Interviewer: What surface of the target does the binder cover?

Designer: A mostly helical face of YtrA, an HTH-type transcriptional repressor from Bacillota. It is largely hydrophobic, with charged and polar residues along its borders, and the binder, a 67-residue minibinder, lays two helices across it. All the structures and effects here are computed predictions of the interface, not measurements.

Interviewer: The target sequence is: MLDFSSLILNNKDPVYIQIAGFVKRKILLRQAQTGTELPSRRELAAVLNINPNTAQKAYKLMEDEGFIVTNTNVGSMVYVDAPIYSKIEAELTEAMVNEFVSAAKEVNLSFKKVIQMLTDKWDSD

The starting binder is: NSEEEEELEEKLREARRMAKFLIRRAERAAESGDPTEEEEDRMMREIAAVLVRIFLLKLQLRALRQQ

Backbone model:
């Protein structure tokens, strides 16, 4: 069963978005996969100390995005094929790129400076 | 598991080659092309995307190898 105890909620983003993002990151890092069970809405709400309606909203969002399925006998679980995995990867990549560009602009890093820094660090792992 | 690891390693090699190409192209543009602000933004975003992809592929490989 997927463990939400490591999710630290912030006050910046809607809670149901943060829950879905946590599941997406687990899928991307291969720490959740097709067949990984999710806790009940009530269990999730208790672990995160949130309103059960917020947990329901998160589960509905994830079902609508297509990486969670619900069965009346088993509950909710991760279901991800290759196209869905690629979509999650692309979404998280785009978000990280946007955060980087926004941060660079906030501190007035020039194009030349960014390229210089990248060139110097290219072979650093 | 072994097939997944090989696939991720191939993708990582491809991403590294693309990053090298994009960084070299941007370096040439900065030295002799005098790119517009829009061209600079596009090049920066392209490079950032491939670097993020390299980072994510490394994390995926690390997670896979710990199983």
């Amino acid at each position: 069963m997927l463990d939400f105890s490591s999710l630290i909620l912030n006050n910046k983003d809607p809670v149901y978005i943060q829950i879905a993002g946590f599941v997406k990151r687990k899928i991307l890092l291969r720490q959740a996969q097709t067949g990984t069970e999710l806790p009940s809405r009530r269990e999730l709400a208790a672990v995160l100390n949130i309103n059960p309606n917020t947990a329901q909203k998160a589960y509905k969002l994830m079902e609508d995005e297509g990486f969670i399925v619900t069965n009346t006998n088993v509950g909710s679980m991760v279901y991800v094929d290759a196209p869905i995995y690629s979509k999650i990867e692309a979404e998280l990549t785009e978000a990280m790129v946007n955060e980087f560009v926004s941060a660079a602009k906030e501190v007035n890093l020039s194009f030349k400076k960014v390229i210089q820094m990248l060139t110097d660090k290219w072979d650093s792992d | 598991n072994s097939e997944e690891e090989e696939e991720l390693e191939e993708k990582l090699r491809e991403a590294r080659r693309m990053a090298k190409f994009l960084i070299r192209r941007a370096e040439r543009a900065a030295e002799s092309g005098d790119p517009t602000e829009e061209e600079e933004d596009r090049m920066m975003r392209e490079i950032a995307a491939v670097l993020v992809r390299i980072f994510l592929l490394k994390l995926q490989l690390r997670a896979l190898r710990q199983q």

Each round edits the best design so far and is compared with it. Would Ala26Gln + Glu40Arg + Asp41Phe improve, impair or maintain binding?

Designer: It is predicted to impair it, so the starting design stays. The binder's Ala26, in helix 1, rests on the target's Phe111 and Ile115. In helix 2, Glu40 also meets Phe111, and Asp41 forms a salt bridge with the target's Lys105. The variant has no reliable placement on the target, so no single edit can be blamed.

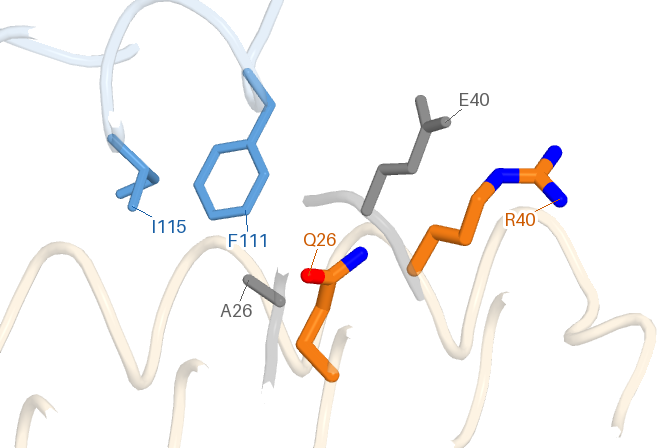
Ala26Gln and Glu40Arg near Phe111 and Ile115, with old side chains gray, new ones orange and target residues blue. Here and below, any dashes link polar atoms that lie close in one sampled model; the description keeps to bonds found in a majority of the models.

Interviewer: Up, down or flat: what does Leu56Phe do?

Designer: Up, in the prediction, and it carries forward. Leu56, in helix 2, touches the target's Leu28. Phenylalanine keeps that contact and also reaches Leu92, Thr93 and Met96, so the larger ring probably fills hydrophobic space that leucine leaves open.

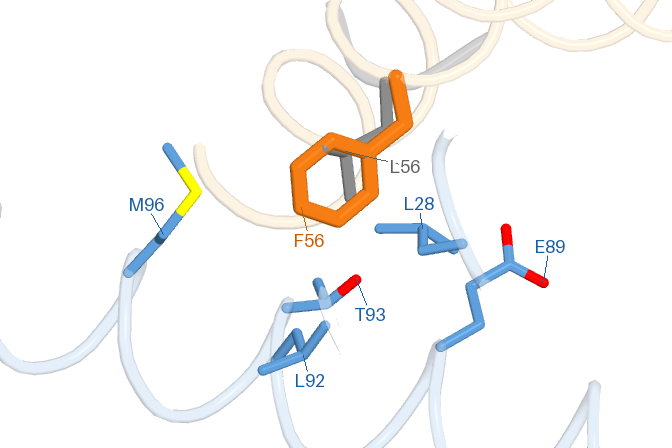
Leu56Phe among the target's Leu28, Glu89, Leu92, Thr93 and Met96.

Interviewer: Assume Gln60Glu is introduced. Is binding predicted to drop?

Designer: Yes, so Gln60 stays. Late in helix 2, it hydrogen-bonds to the target's Leu28 backbone and Tyr85, and leans on Leu29. With glutamate, the binder's position becomes uncertain. A carboxylate cannot donate hydrogen bonds as an amide does, and its charge may be costly to bury.

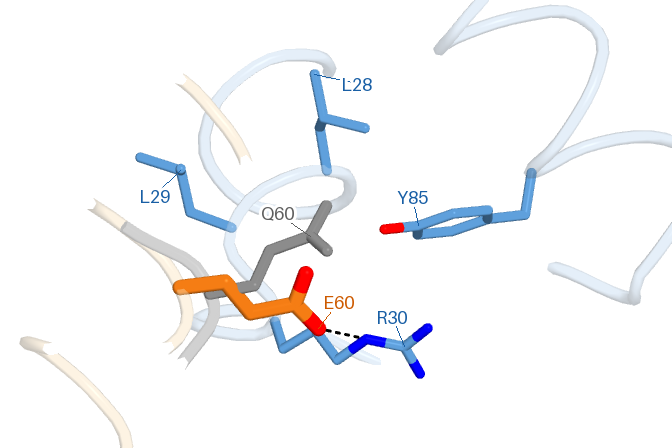
Gln60Glu beside the target's Leu28, Leu29, Arg30 and Tyr85.

Interviewer: Does Gln60Asn make it bind better?

Designer: No, predicted binding is worse. Asparagine keeps glutamine's contacts and adds the target's Arg30, while the binder's Arg45 now sits near the like-charged Lys105. The local contacts don't explain the loss, though an amide alone is evidently not enough.

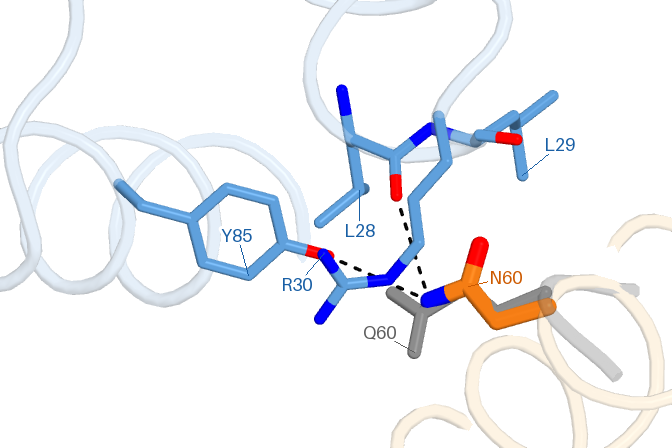
Gln60Asn with the target's Leu28, Leu29, Arg30 and Tyr85.

Interviewer: What is your estimate for Gln67Asn?

Designer: It likely maintains predicted binding, and isn't adopted. Gln67, at the binder's tail, only grazes the target's Arg30, and asparagine makes no lasting contact. There seems to be little to lose here.

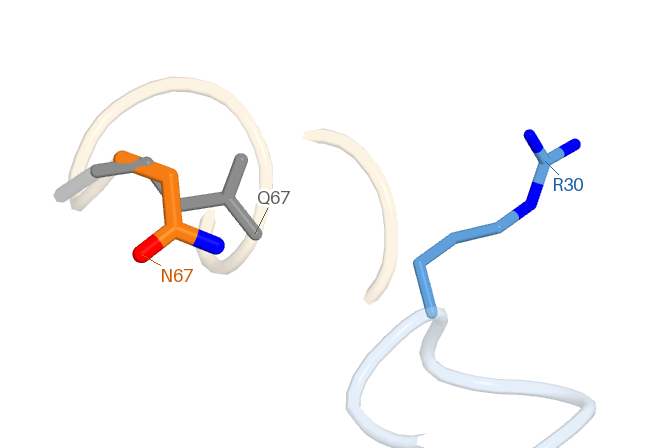
Gln67Asn near the target's Arg30.

Interviewer: Which way does Ile23Leu + Met44Leu move binding?

Designer: Up, as modelled, and both edits are kept. In helix 1, position 23 shifts from the target's Thr119 to Leu118 and Trp122. In helix 2, position 44 keeps Val114 and trades Phe111 for Phe100 and Val101. Leucine may fit these hydrophobic surfaces more snugly, but the credit can't be divided.

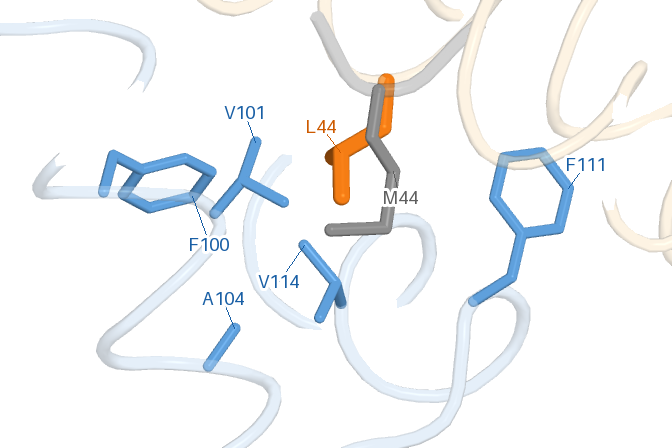
Met44Leu among the target's Phe100, Val101, Ala104, Phe111 and Val114.

Interviewer: Suppose we add Leu51Met. Does binding fall?

Designer: No, it's predicted to rise, giving a new best design so far. Leu51, midway along helix 2, lies against the target's Leu118, whereas methionine reaches Trp122. Its flexible chain and polarizable sulfur plausibly suit the aromatic ring.

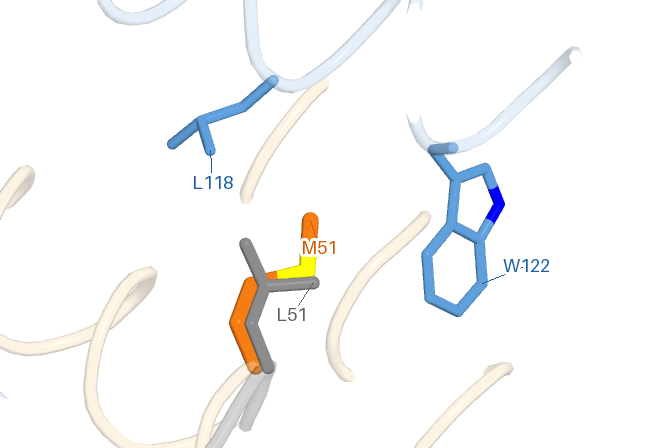
Leu51Met beside the target's Leu118 and Trp122.

Interviewer: Does Glu40Asp + Gln67Glu help?

Designer: No, predicted binding is far worse, and both are discarded. Asp40 still touches the target's Phe111, but the binder's Ala30 loses its contact with that ring. Glu67 gives up the faint touch on Arg30. Since the tail tolerated asparagine, I suspect the shortening at 40, though the new charge at 67 could matter too.

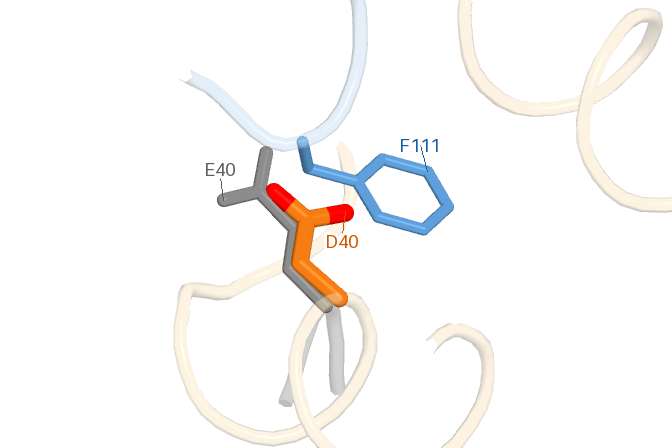
Glu40Asp against the target's Phe111.

Interviewer: Would Phe56Gln + Leu59Ile + Gln60Glu improve, impair or maintain binding?

Designer: It likely impairs it severely, and none is kept. The prediction finds no dependable bound arrangement. The edits replace the ring that meets the target's Leu28 and Met96 with a polar group, reshape the side chain on Leu29, and repeat a glutamate that was unfavorable alone. Their separate shares are unknown.

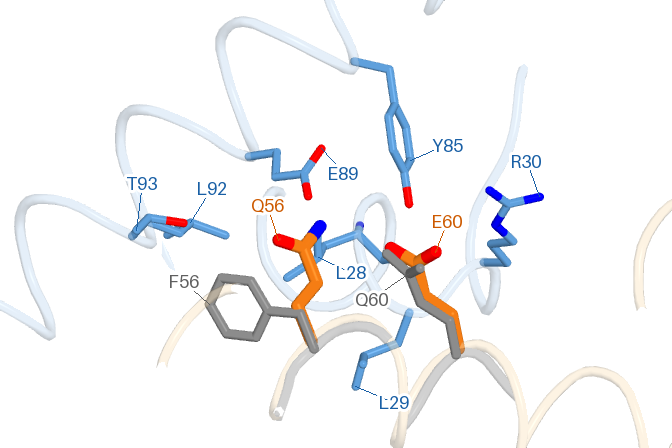
Phe56Gln and Gln60Glu, laid onto the earlier design's pose, near the target's Leu28, Leu29, Tyr85, Leu92 and Thr93.

Interviewer: Up, down or flat for Arg16Lys?

Designer: Flat in the model, so Arg16 stays. Both side chains lie against the target's Trp122 from helix 1. Each offers a long aliphatic stem and a positive tip, which may make them interchangeable here.

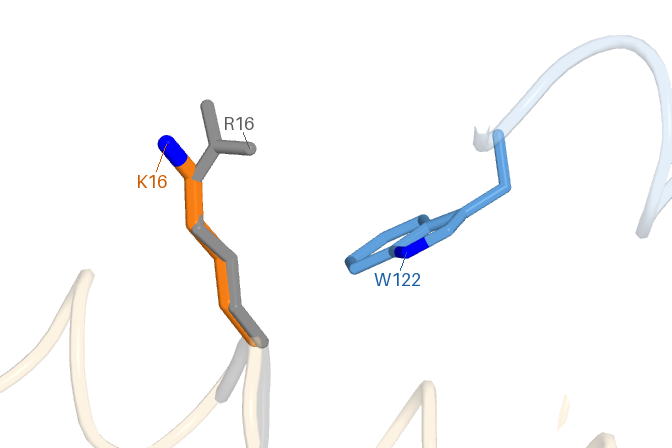
Arg16Lys beside the target's Trp122.

Interviewer: If Lys20Asp is introduced, is binding expected to drop?

Designer: No, it's expected to rise, and Asp20 is carried forward. By this stage Lys20, in helix 1, has no stable target contact. Aspartate nestles against Trp122 and hydrogen-bonds to it, while the binder's Arg24 gains a salt bridge with the target's Asp123. Removing a positive neighbor may help Arg24 settle there.

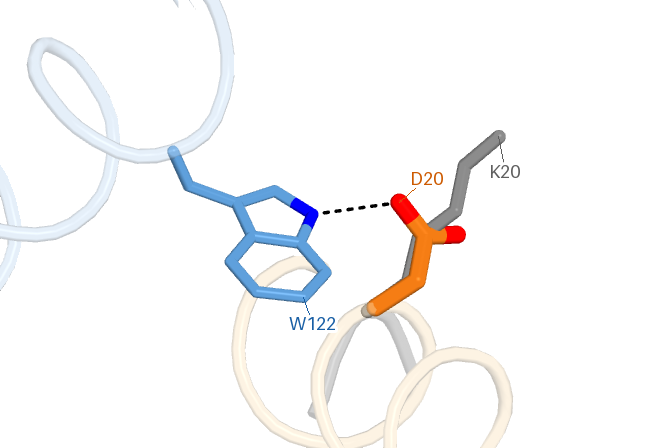
Lys20Asp next to the target's Trp122.

Interviewer: Does Ala48Leu make it bind better?

Designer: No, predicted binding stays about the same, so alanine remains. Either residue, in helix 2, touches the target's Val97 and Phe100. With leucine, the binder's Leu44 loses Phe100 and Val101, and Asp41 loses its bridge to Lys105. The extra bulk seems to displace its neighbors without a net gain.

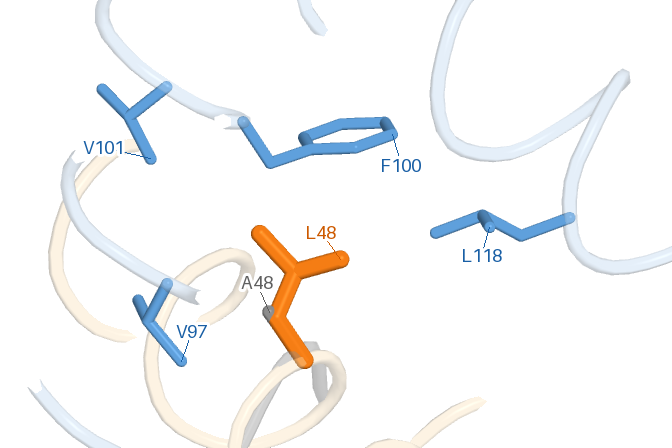
Ala48Leu among the target's Val97, Phe100, Val101 and Leu118.

Interviewer: How do you estimate Asp20Ala + Glu40Ile?

Designer: It is predicted to impair binding greatly, and is set aside. Ala20 loses hold of the target's Trp122, and the bridge from Arg24 to Asp123 disappears. Ile40 still meets Phe111, while the binder's Leu44 shifts onto that ring from Phe100 and Val101. Separate patches change at once, so either edit could be responsible.

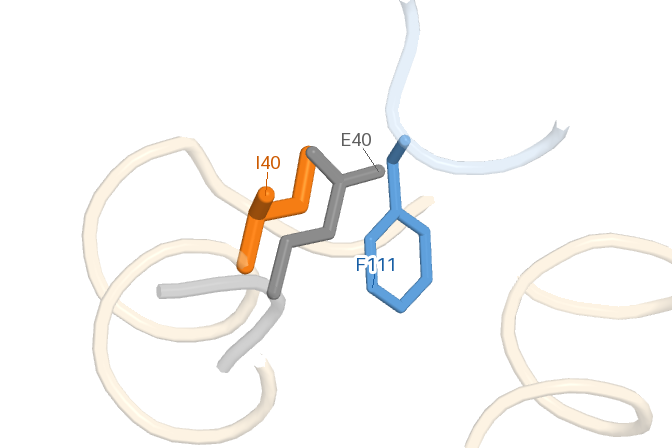
Glu40Ile against the target's Phe111.

Interviewer: Which way does Leu64Val go?

Designer: Flat, by prediction, and it isn't kept. Leu64, near the end of helix 2, has no consistent target contact, and valine merely brushes Arg30. The position appears too peripheral for this swap to matter.

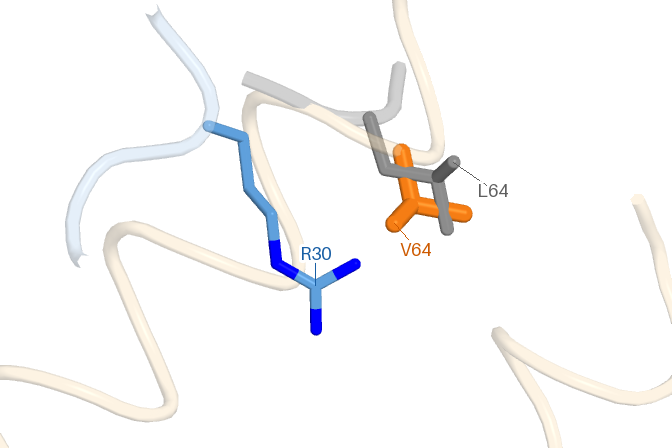
Leu64Val near the target's Arg30.

Interviewer: Assume Arg16Ile + Asp41Gln. Does binding drop?

Designer: Yes, it's predicted to drop, so both original residues stay. Ile16 still touches the target's Trp122, but neutral Gln41 trades the Lys105 salt bridge for a glancing contact, and the binder's Leu23 loses Leu118. The bridge is a tempting explanation, yet Ala48Leu lost it with no net cost, so the cause remains open.

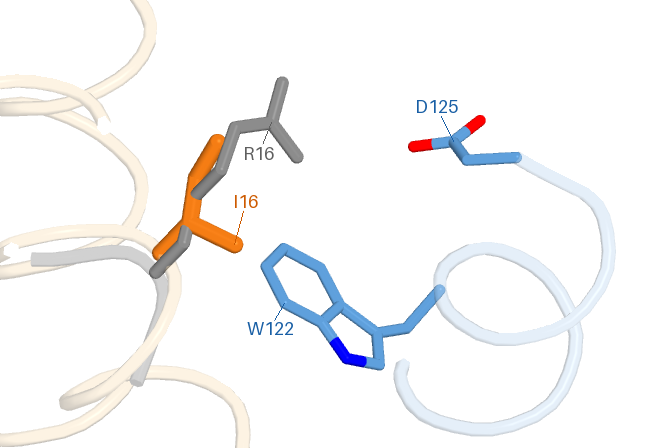
Arg16Ile near the target's Trp122 and Asp125.

Interviewer: Is Ala30Leu an improvement?

Designer: No, modelled binding is about level, and Ala30 stays. From helix 1, alanine touches the target's Phe111 and Lys112, and leucine adds Ile115. The binder's Leu44 gains Phe111 while Leu23 loses Leu118, so the gains and losses may cancel.

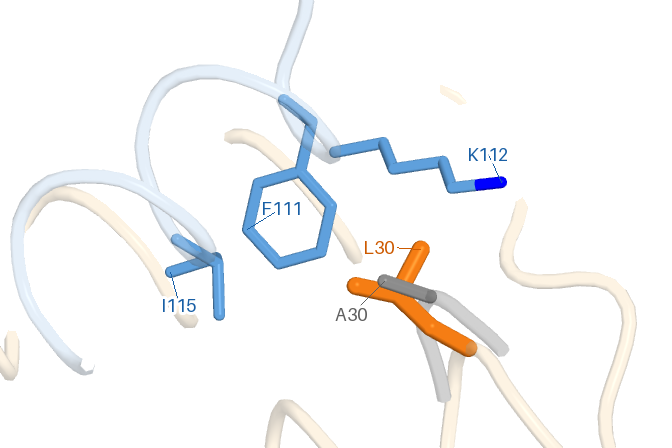
Ala30Leu beside the target's Phe111, Lys112 and Ile115.

Interviewer: Would Arg45Asp improve, impair or maintain binding?

Designer: The prediction is that it impairs it, so arginine stays. Arg45, in helix 2, sits near the target's like-charged Lys105, but it also stretches over Val97 and Val101 and hydrogen-bonds to Asn98. Short aspartate only skims the valines and loses that bond. Reach seems to matter more than relieving the repulsion.

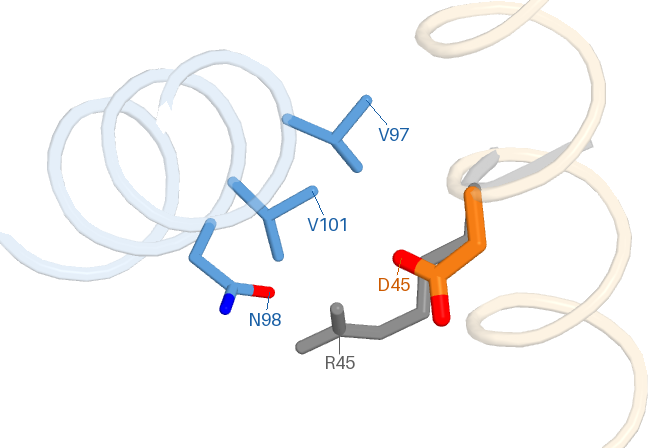
Arg45Asp near the target's Val97, Asn98 and Val101.

Interviewer: Up, down or flat for Ala15Glu + Ile47Val + Phe55Gly?

Designer: Predicted binding goes up, and all three carry forward. Positions 15, in helix 1, and 55, in helix 2, have no steady target contact just before or after the change. Ile47 brushes the target's Ile115 and Leu118, and valine only Leu118. The gains appear elsewhere: the binder's Leu23 meets Thr119, Leu44 meets Phe111, and Gln60 meets Leu29. The helices may settle differently, but no single edit can be credited.

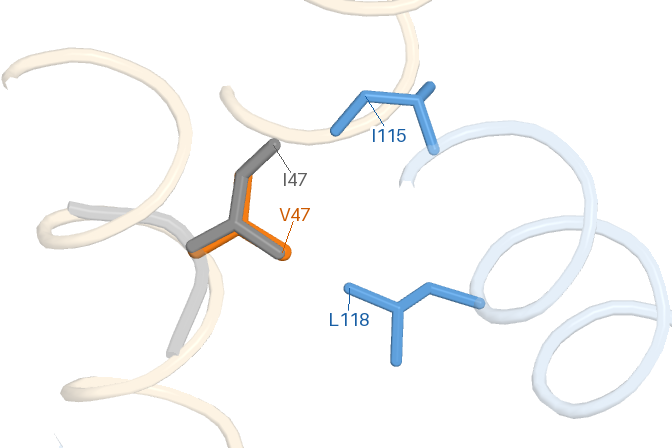
Ile47Val near the target's Ile115 and Leu118.

Interviewer: Suppose Ala48Leu goes into this new background. Does binding fall?

Designer: No, it's predicted to stay level, and is again left out. Leucine now reaches the target's Leu118 as well as Val97 and Phe100, but the binder's Leu44 loses Val101 and Asp41 loses Lys105. It looks like another even trade.

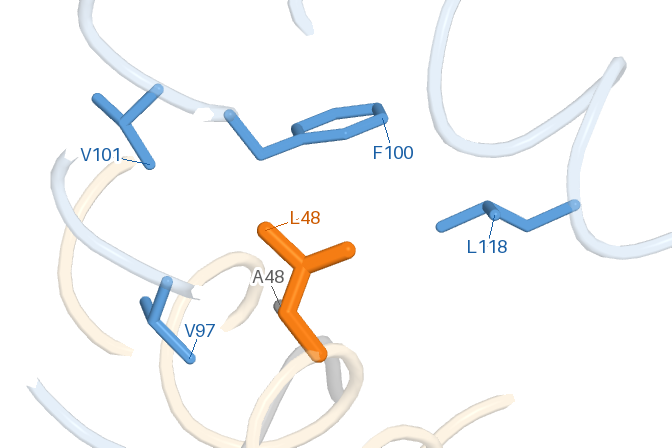
Ala48Leu with the target's Val97, Phe100, Val101 and Leu118.

Interviewer: Which design is best overall?

Designer: The one carrying Ala15Glu + Lys20Asp + Ile23Leu + Met44Leu + Ile47Val + Leu51Met + Phe55Gly + Leu56Phe. It is predicted to bind far better than the start, with a confidently modelled interface. Its sequence is: NSEEEEELEEKLREERRMADFLLRRAERAAESGDPTEEEEDRMLREVAAVMVRIGFLKLQLRALRQQ

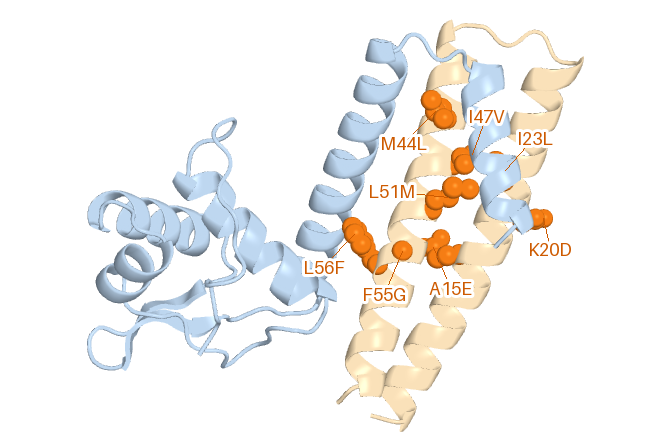
The final complex, with the target pale blue, the binder pale orange and the side chains that differ from the start as orange spheres.

Interviewer: So what does this target want from a binder?

Designer: The predictions favor well-fitted hydrophobic side chains along the center. That means an aromatic ring at binder position 56 for the target's Leu28, Leu92 and Met96, and methionine at 51 for Leu118 and Trp122. Leucines at 23 and 44, favored as a pair, cover the surface from Phe100 to Trp122. Alanine suffices at 30 and 48.

At the borders, they favor polar side chains of suitable length. The binder's Gln60 hydrogen-bonds to the target's Leu28 backbone and Tyr85, Asp20 bonds to Trp122 while Arg24 pairs with Asp123, and Arg45 reaches across Val97 and Val101 to Asn98.

They argue against shortening or acidifying Gln60, and against aspartate at 45. Glu40 and Asp41 are safest left alone, since every variant changing them is predicted to bind worse, though always alongside other edits. Conservative swaps at 16, 64 and 67 offer little.